The binder covers a surface on a phage tail assembly chaperone-like domain-containing protein from Sphingopyxis. One side of this surface is formed by strands and a short helical turn near the N-terminus, and the other by a helix bearing both hydrophobic and polar side chains. The starting design is a 69-residue minibinder that meets it mainly through its first two helices. All structures and effects here are predicted, and none comes from a binding measurement.

Target: MDQYFSPSTGGFYNETIHGPRQIAEPLSEKQIKAGRTPRYVANSETKIPLDAVAVSQAEWARLMEAQEKGQQIVVEAGRAKAVDPDPLAPADQLAIIRTRRNRLLAATDVMLAVPDYPISAEQREELIAWRAALRDLTATIDQAAPLDSVEWPARPSWLGERGELL

Starting design: MEEKVSKEELYEFHEKVNKINRRAIQLGSQNRRLLRSIRFLYKFLNKESDDEKKFRKAQRKLAILIRAL

A model of the two together, with the target as the first chain:
């Protein structure tokens, strides 16, 4: 299936879901009797952005692999390609760190708030210490320093990456 | 009897996947597992399946990813 990538939205699109980019112009009875074939025109109802470029399945696979390695997709000379991303501003990086920290705290709040939550006393102590380290992480972040150097506290082995009990 | 997902539901789901992909790229390499999971969602979308069971599985994965961001 042909896909499309829009540099303005950063998203992928396809004609099945978003509508075809071109449609056949209806033929009149006169045109049909004259043996004419349909002309293809732009589809005003498509939801595929006008700046989108076609991406083959092989190209899509390469671009997805590049994104997993931290690259972003741009369009150059009508073709999608992977490039190294521009760095985020420090404030945006801090916002991302704080959002992730807050979600980990929120996901584990129930384990401390519910008296009979099914974790051991040792697990409870580990959790309390880890949550304290998470709070300390954001309290000491220097906005002038690179945020990719932030050392996240080691997560307890019985806790999933999103704070779920394993 | 097969249940089918409407085209409108698939469209809304696709738009959410595009949004979360954009946010995941902005997070950079710190979220490689997230980007790999988003690739799975795009693979589902590329098959153009309207199978309800497969769609529900994809929806659960998307919900987990949204909570991770």
């Amino acid at each position: 299936m042909d896909q499309y990538f829009s540099p303005s939205t950063g998203g992928f699109y396809n004609e099945t879901i978003h509508g075809p980019r071109q449609i056949a112009e209806p033929l009149s009875e006169k045109q049909i009797k004259a043996g004419r074939t349909p002309r293809y025109v732009a589809n005003s109802e498509t939801k595929i952005p006008l700046d989108a470029v076609a991406v083959s399945q092989a190209e899509w696979a390469r671009l997805m692999e590049a994104q997993e390695k931290g690259q972003q997709i741009v369009v150059e000379a009508g073709r999608a390609k992977a490039v190294d991303p521009d760095p985020l501003a420090p404030a945006d990086q801090l916002a991302i760190i704080r959002t992730r920290r807050n979600r980990l705290l929120a996901a584990t709040d129930v384990m401390l708030a519910v008296p009979d939550y099914p974790i051991s006393a040792e697990q409870r102590e580990e959790l309390i210490a880890w949550r304290a380290a998470l709070r300390d992480l954001t309290a000491t972040i220097d906005q002038a320093a690179p945020l990719d150097s932030v050392e996240w506290p080691a997560r307890p082995s019985w806790l999933g990456e999103r704070g779920e009990l394993l | 009897m097969e249940e089918k997902v409407s085209k409108e539901e698939l469209y809304e789901f696709h738009e959410k996947v595009n949004k979360i992909n954009r946010r995941a790229i902005q997070l950079g390499s710190q979220n490689r597992r997230l980007l790999r999971s988003i690739r799975f969602l795009y693979k589902f979308l590329n098959k153009e399946s309207d199978d309800e069971k497969k769609f529900r599985k994809a929806q659960r994965k998307l919900a987990i990813l949204i909570r991770a961001l």

Mutated positions always belong to the binder, and the starting design is the first running best.

## Variant 1: positions 22 and 28

The predicted effect of R to K at position 22 with G to Q at position 28 is unfavorable. Binder R22, in helix 1, originally lies against target T9 and hydrogen-bonds to its backbone, while loop residue G28 has no regular partner. The variant cannot be placed reliably, and this pair alone does not show which mutation is responsible.

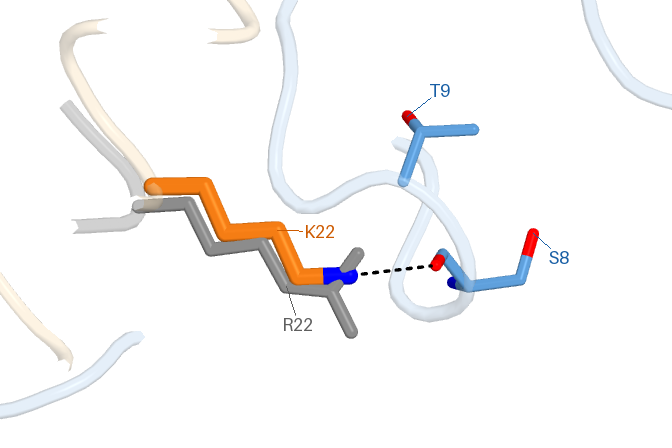
R to K at position 22 beside target S8 and T9, with the old side chain gray, the new one orange and target residues blue. These views use one predicted model apiece and draw its polar contacts as dashes; the description keeps to bonds found in a majority of the models.

## Variant 2: positions 11 and 42

Checked computationally, Y to N at position 11 with Y to Q at position 42 looks like a downgrade. Binder Y11, in helix 1, rests on target I17, H18 and K47, and Y42, in helix 2, on target F12, W60 and M64. No dependable pose remains, plausibly because small amides cannot cover these surfaces as aromatic rings do.

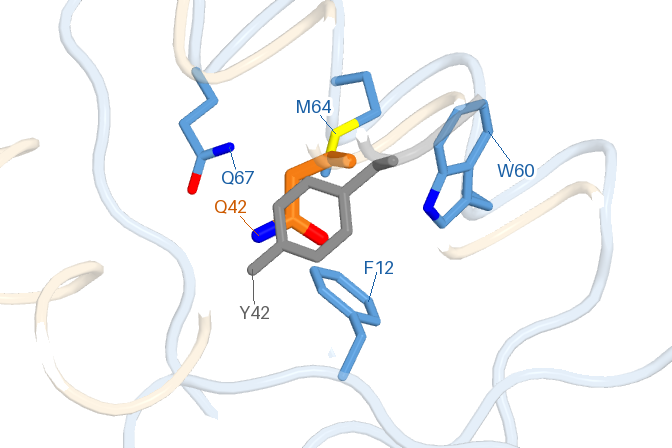
Y to Q at position 42, with target F12, W60, M64 and Q67.

## Variant 3: position 28

With G to Q at position 28 alone, the modelled complex binds less tightly than the running best. Its pose is again uncertain. Since G28 makes no lasting target contact, the turn between helices 1 and 2 may need glycine's backbone freedom. This mutation could explain variant 1, leaving lysine at position 22 unjudged.

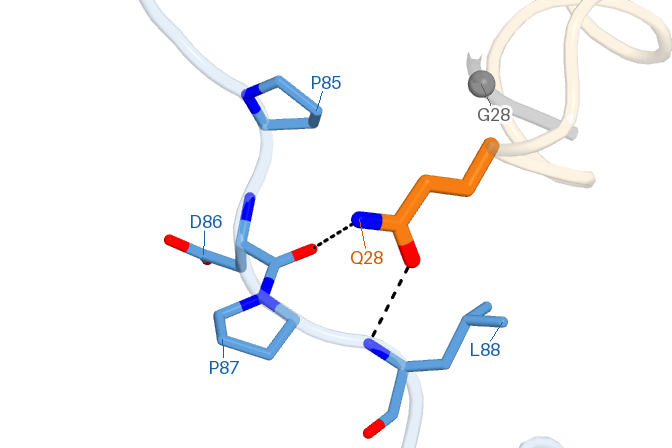
G to Q at position 28, with target P85, D86, P87 and L88.

## Variant 4: positions 32 and 36

With R to M at position 32 and R to L at position 36, predicted binding weakens. In helix 2, R32 grazes target E68 and R36 lies against it. The new placement is unreliable, but removing two positive charges near this carboxylate is a likely cause.

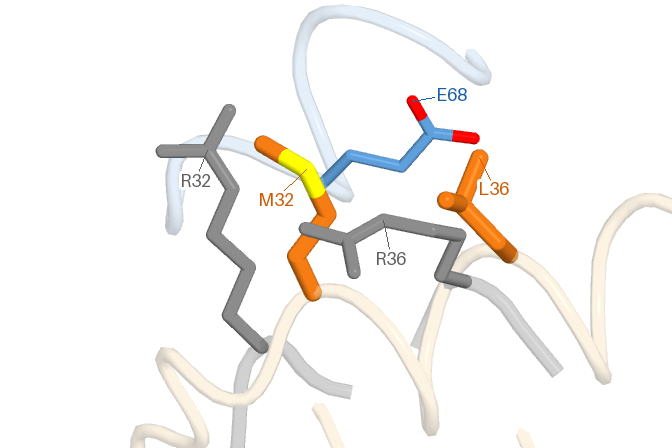
R to M at position 32 and R to L at position 36, with target E68.

## Variant 5: position 25

If I to T at position 25 is introduced, the predicted result is a large improvement. Both side chains sit against target Q67 from helix 1, so the contacts do not explain the gain. Smaller, polar threonine may better suit a glutamine-rich edge. This variant becomes the running best.

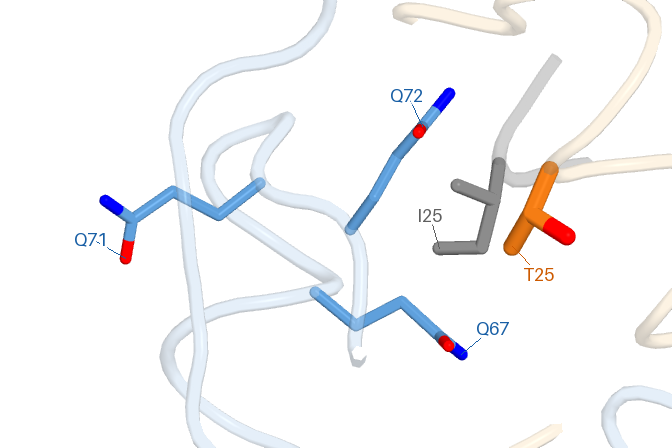
I to T at position 25, with target Q67, Q71 and Q72.

## Variant 6: position 46

Against the running best, N to M at position 46 is predicted to be weaker. Binder N46, in helix 2, hydrogen-bonds to target Q3. Methionine instead spreads over target M1, Q3, Q57 and W60, while binder R36 loses its packing on target E68. The wider contact apparently does not repay the accompanying changes.

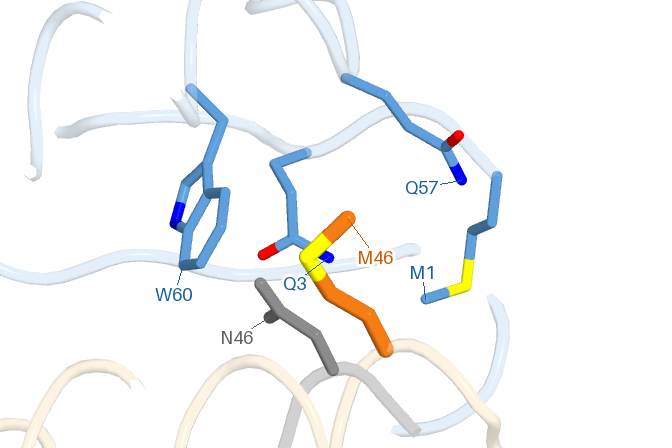
N to M at position 46, with target M1, Q3, Q57 and W60.

## Variant 7: positions 35 and 43

The computed effect of L to A at position 35 with K to E at position 43 is favorable. Both are in helix 2. Leucine touches target E68, whereas alanine touches Q67 as well, perhaps by allowing a closer approach. Position 43 stays against target W60 despite the charge reversal, and binder T25 leaves target Q67. Neither mutation can take sole credit, and both carry forward.

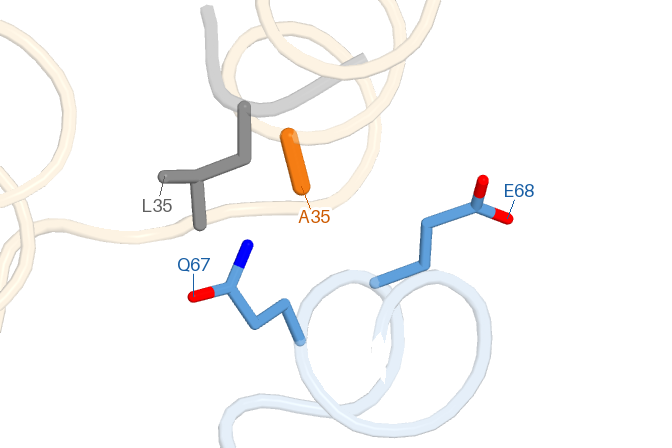
L to A at position 35, with target Q67 and E68.

## Variant 8: positions 46 and 48

In the model, N to M at position 46 with E to P at position 48 looks like a step down. Methionine again trades the hydrogen bond to target Q3 for packing, here on Q3, Q57 and W60. Loop residue E48 touches and hydrogen-bonds to target T16, but proline finds no consistent partner, and binder L10 loses target I17. Methionine is already unfavorable alone, so proline's share is unclear.

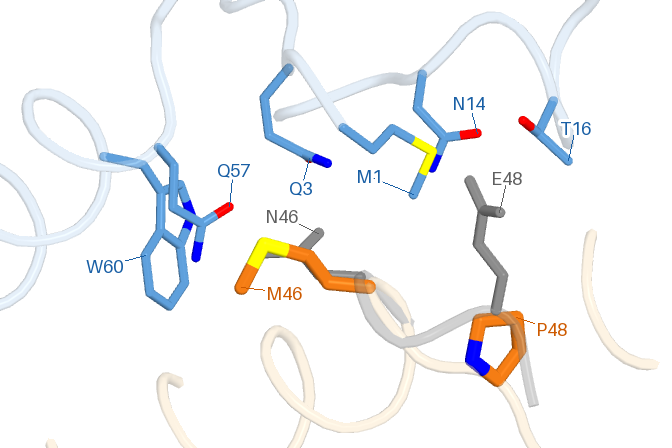
N to M at position 46 and E to P at position 48, with target M1, Q3, T16, Q57 and W60.

## Variant 9: position 32

The complex carrying R to K at position 32 is expected to bind about as tightly as the running best. Either positive side chain only brushes target E68. Elsewhere, binder R33 gains a salt bridge to target E161 and binder N46 loses its hydrogen bond to target Q3. The mutation is not kept.

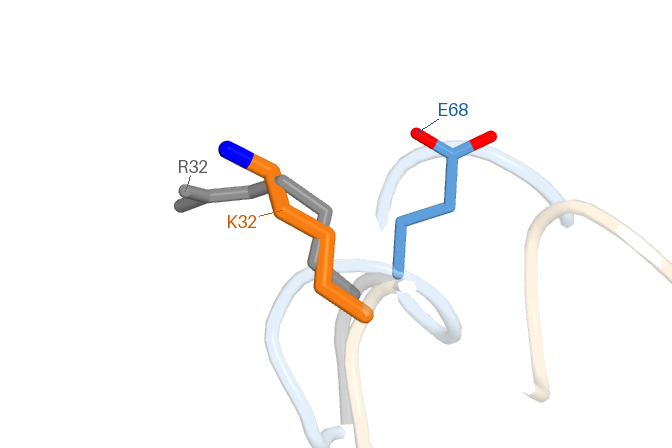
R to K at position 32, with target E68.

## Variant 10: positions 11 and 42

With Y to L at position 11 and Y to D at position 42, predicted binding weakens sharply. Both rings are lost again, along with any trustworthy pose. Aspartate should be a poor match for hydrophobic target F12, W60 and M64, and leucine may cover I17 and H18 less well, though neither is tested alone.

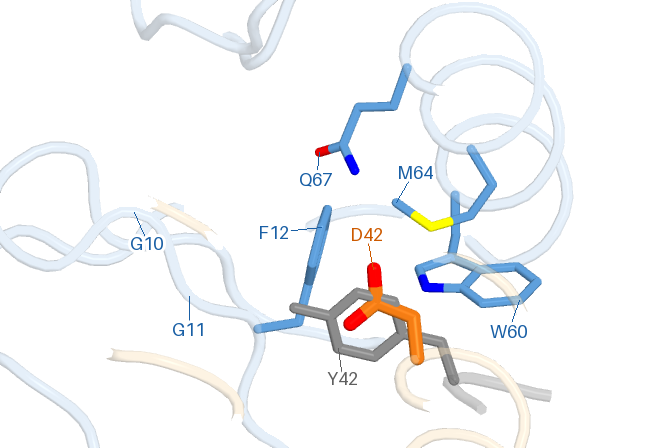
Y to D at position 42, with target residues including F12, W60 and M64.

## Variant 11: position 21

If N to T at position 21 is introduced, the computed verdict is severe impairment. From helix 1, N21 hydrogen-bonds to both the backbone of target G10 and target Q67, linking the two sides of the site. Threonine scarcely reaches either, suggesting that the amide's length and geometry matter.

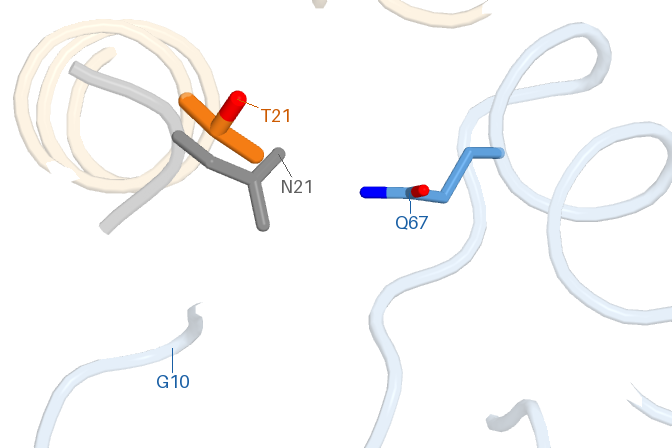
N to T at position 21, with target G10 and Q67.

## Variant 12: position 27

Compared with the running best, L to F at position 27 is predicted to be about equivalent. Leucine, in helix 1, only skims target L88 and I96, and phenylalanine holds no persistent contact, so the position seems peripheral. The bond from binder N46 to target Q3 also disappears. Leucine stays.

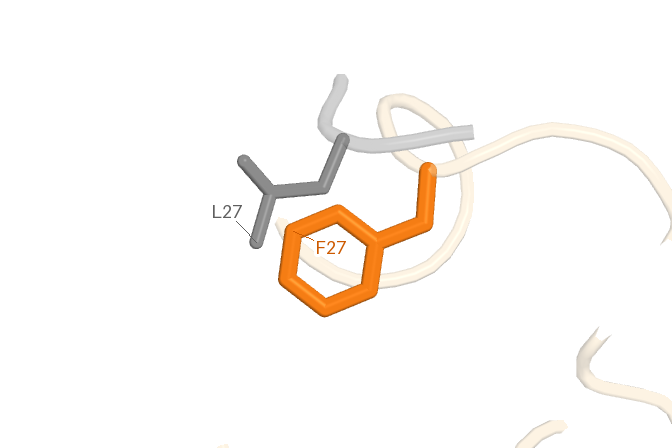
L to F at position 27, with the old binder overlaid on the new pose and no target residue close enough to draw.

## Variant 13: position 25

The predicted effect of T to L at position 25 is unfavorable. In the running best, T25 now rests on target Q72, whereas leucine makes only glancing contact with Q67 and Q71. Both larger hydrophobic residues thus trail threonine, supporting a preference for something small and polar.

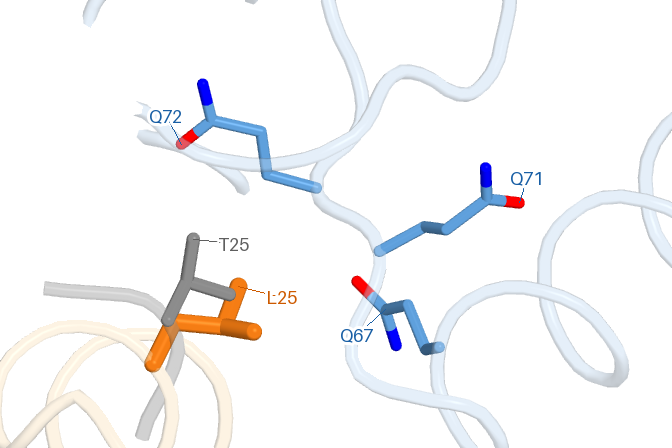
T to L at position 25, with target Q67, Q71 and Q72.

## Variant 14: position 48

Checked computationally, E to L at position 48 looks like an upgrade. Glutamate's hydrogen bond to target T16 gives way to leucine packing across M1, T16 and I17. Covering this largely nonpolar patch seems to outweigh losing both that bond and the one from binder N46 to target Q3. This variant becomes the running best.

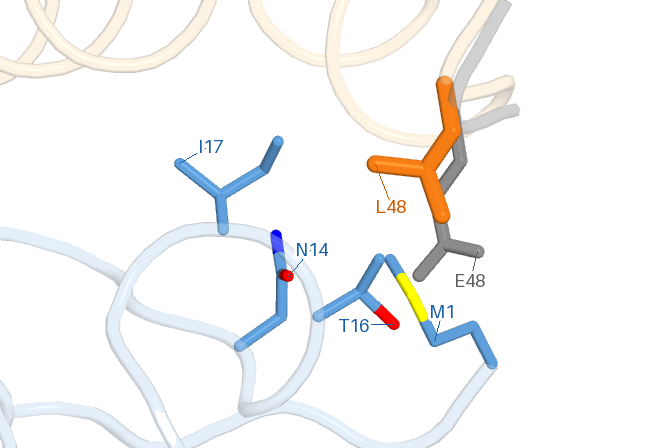
E to L at position 48, with target M1, N14, T16 and I17.

## Variant 15: position 32

With R to K at position 32 on this new background, the modelled complex binds about as tightly as the running best. Contact with target E68 remains marginal. Binder T25 picks up target Q72 and binder N46 picks up target M1, without evident benefit. Arginine stays.

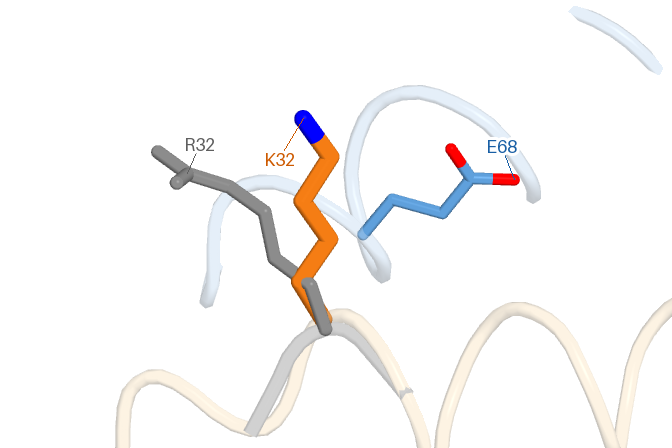
R to K at position 32, with target E68.

## Variant 16: positions 39 and 64

With R to M at position 39 and I to L at position 64, predicted binding weakens. Binder R39, in helix 2, lies along target M64 and forms a salt bridge with E68. Methionine packs on target W60 and M64 but cannot pair with the charge. Binder R32 takes up a bridge to E68 and T25 hydrogen-bonds to target Q67, while binder R23 comes near the like-charged target R103. Position 64, in helix 3, has no sustained target contact either way, making position 39 the likelier, though unproven, cause.

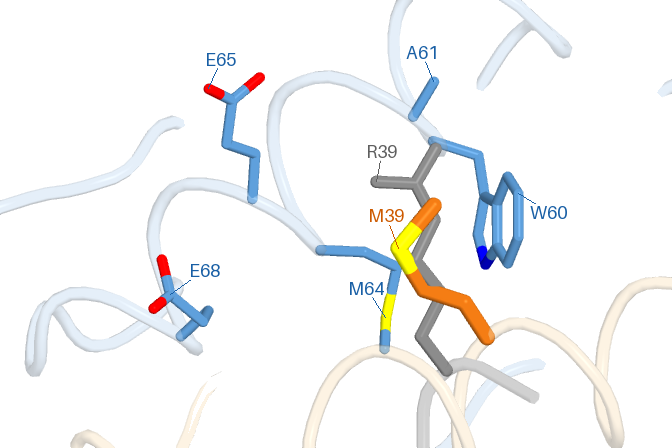
R to M at position 39, with target residues including W60, M64 and E68.

## Variant 17: position 18

If N to S at position 18 is introduced, the predicted result is a large impairment. Binder N18, in helix 1, fits against target G11 and hydrogen-bonds to the backbone of F12. Serine appears too short, merely brushing target T9 through F12. Binder L10, E15 and Y42 also lose their respective contacts with target I17, H18 and W60, and new contacts from binder Y11, H14 and T25 do not compensate.

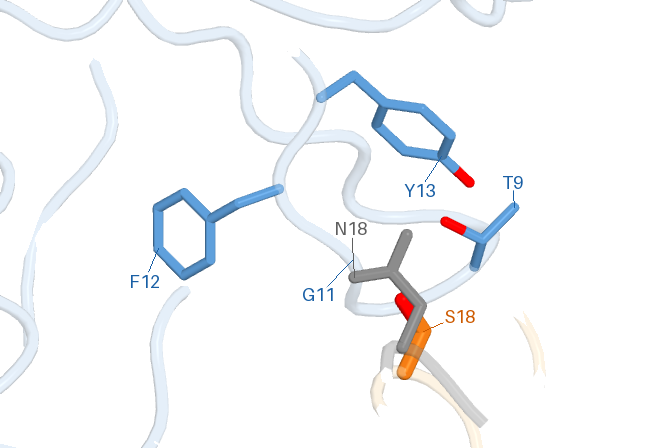
N to S at position 18, with target T9, G11, F12 and Y13.

## The final design

The overall best is variant 14, with a confidently modelled interface and far better predicted binding than the start. It carries I to T at position 25, L to A at position 35, K to E at position 43 and E to L at position 48.

Final design: MEEKVSKEELYEFHEKVNKINRRATQLGSQNRRLARSIRFLYEFLNKLSDDEKKFRKAQRKLAILIRAL

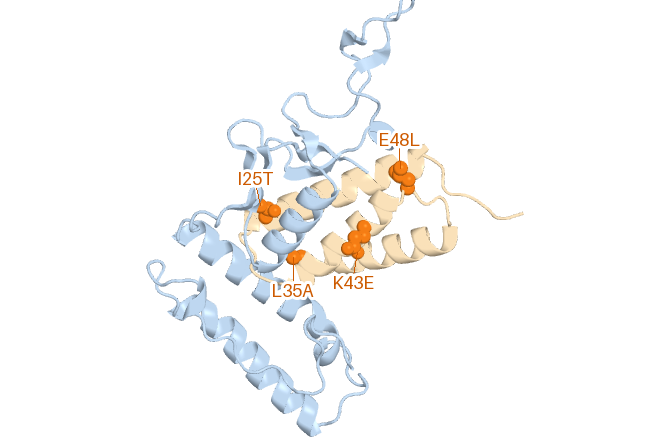
The final complex, with the target pale blue, the binder pale orange and side chains changed from the start as orange spheres.

## What this target wants

Along helix 1, the predictions favor side chains that hydrogen-bond to the target's backbone: binder H14 and N18 to F12, N21 to G10, and R22 to S8. The two asparagines have the clearest support, since shortening either is very costly.

The predictions also favor covering the nonpolar patches, with binder Y11 on target I17 and H18, Y42 on F12 and W60, and L48 on M1, T16 and I17. Target E68 appears to want positive partners, supplied by binder R36 and R39. Evidence for the tyrosines and these arginines comes only from double mutations. Small, polar threonine is favored at position 25, as is the pairing of A35 with E43, while positions 27 and 32 tolerate the conservative changes tried.

The predictions argue against large hydrophobic residues at position 25, methionine at 46, glutamine in place of G28, removing both tyrosines, and neutralizing the arginines that face target E68.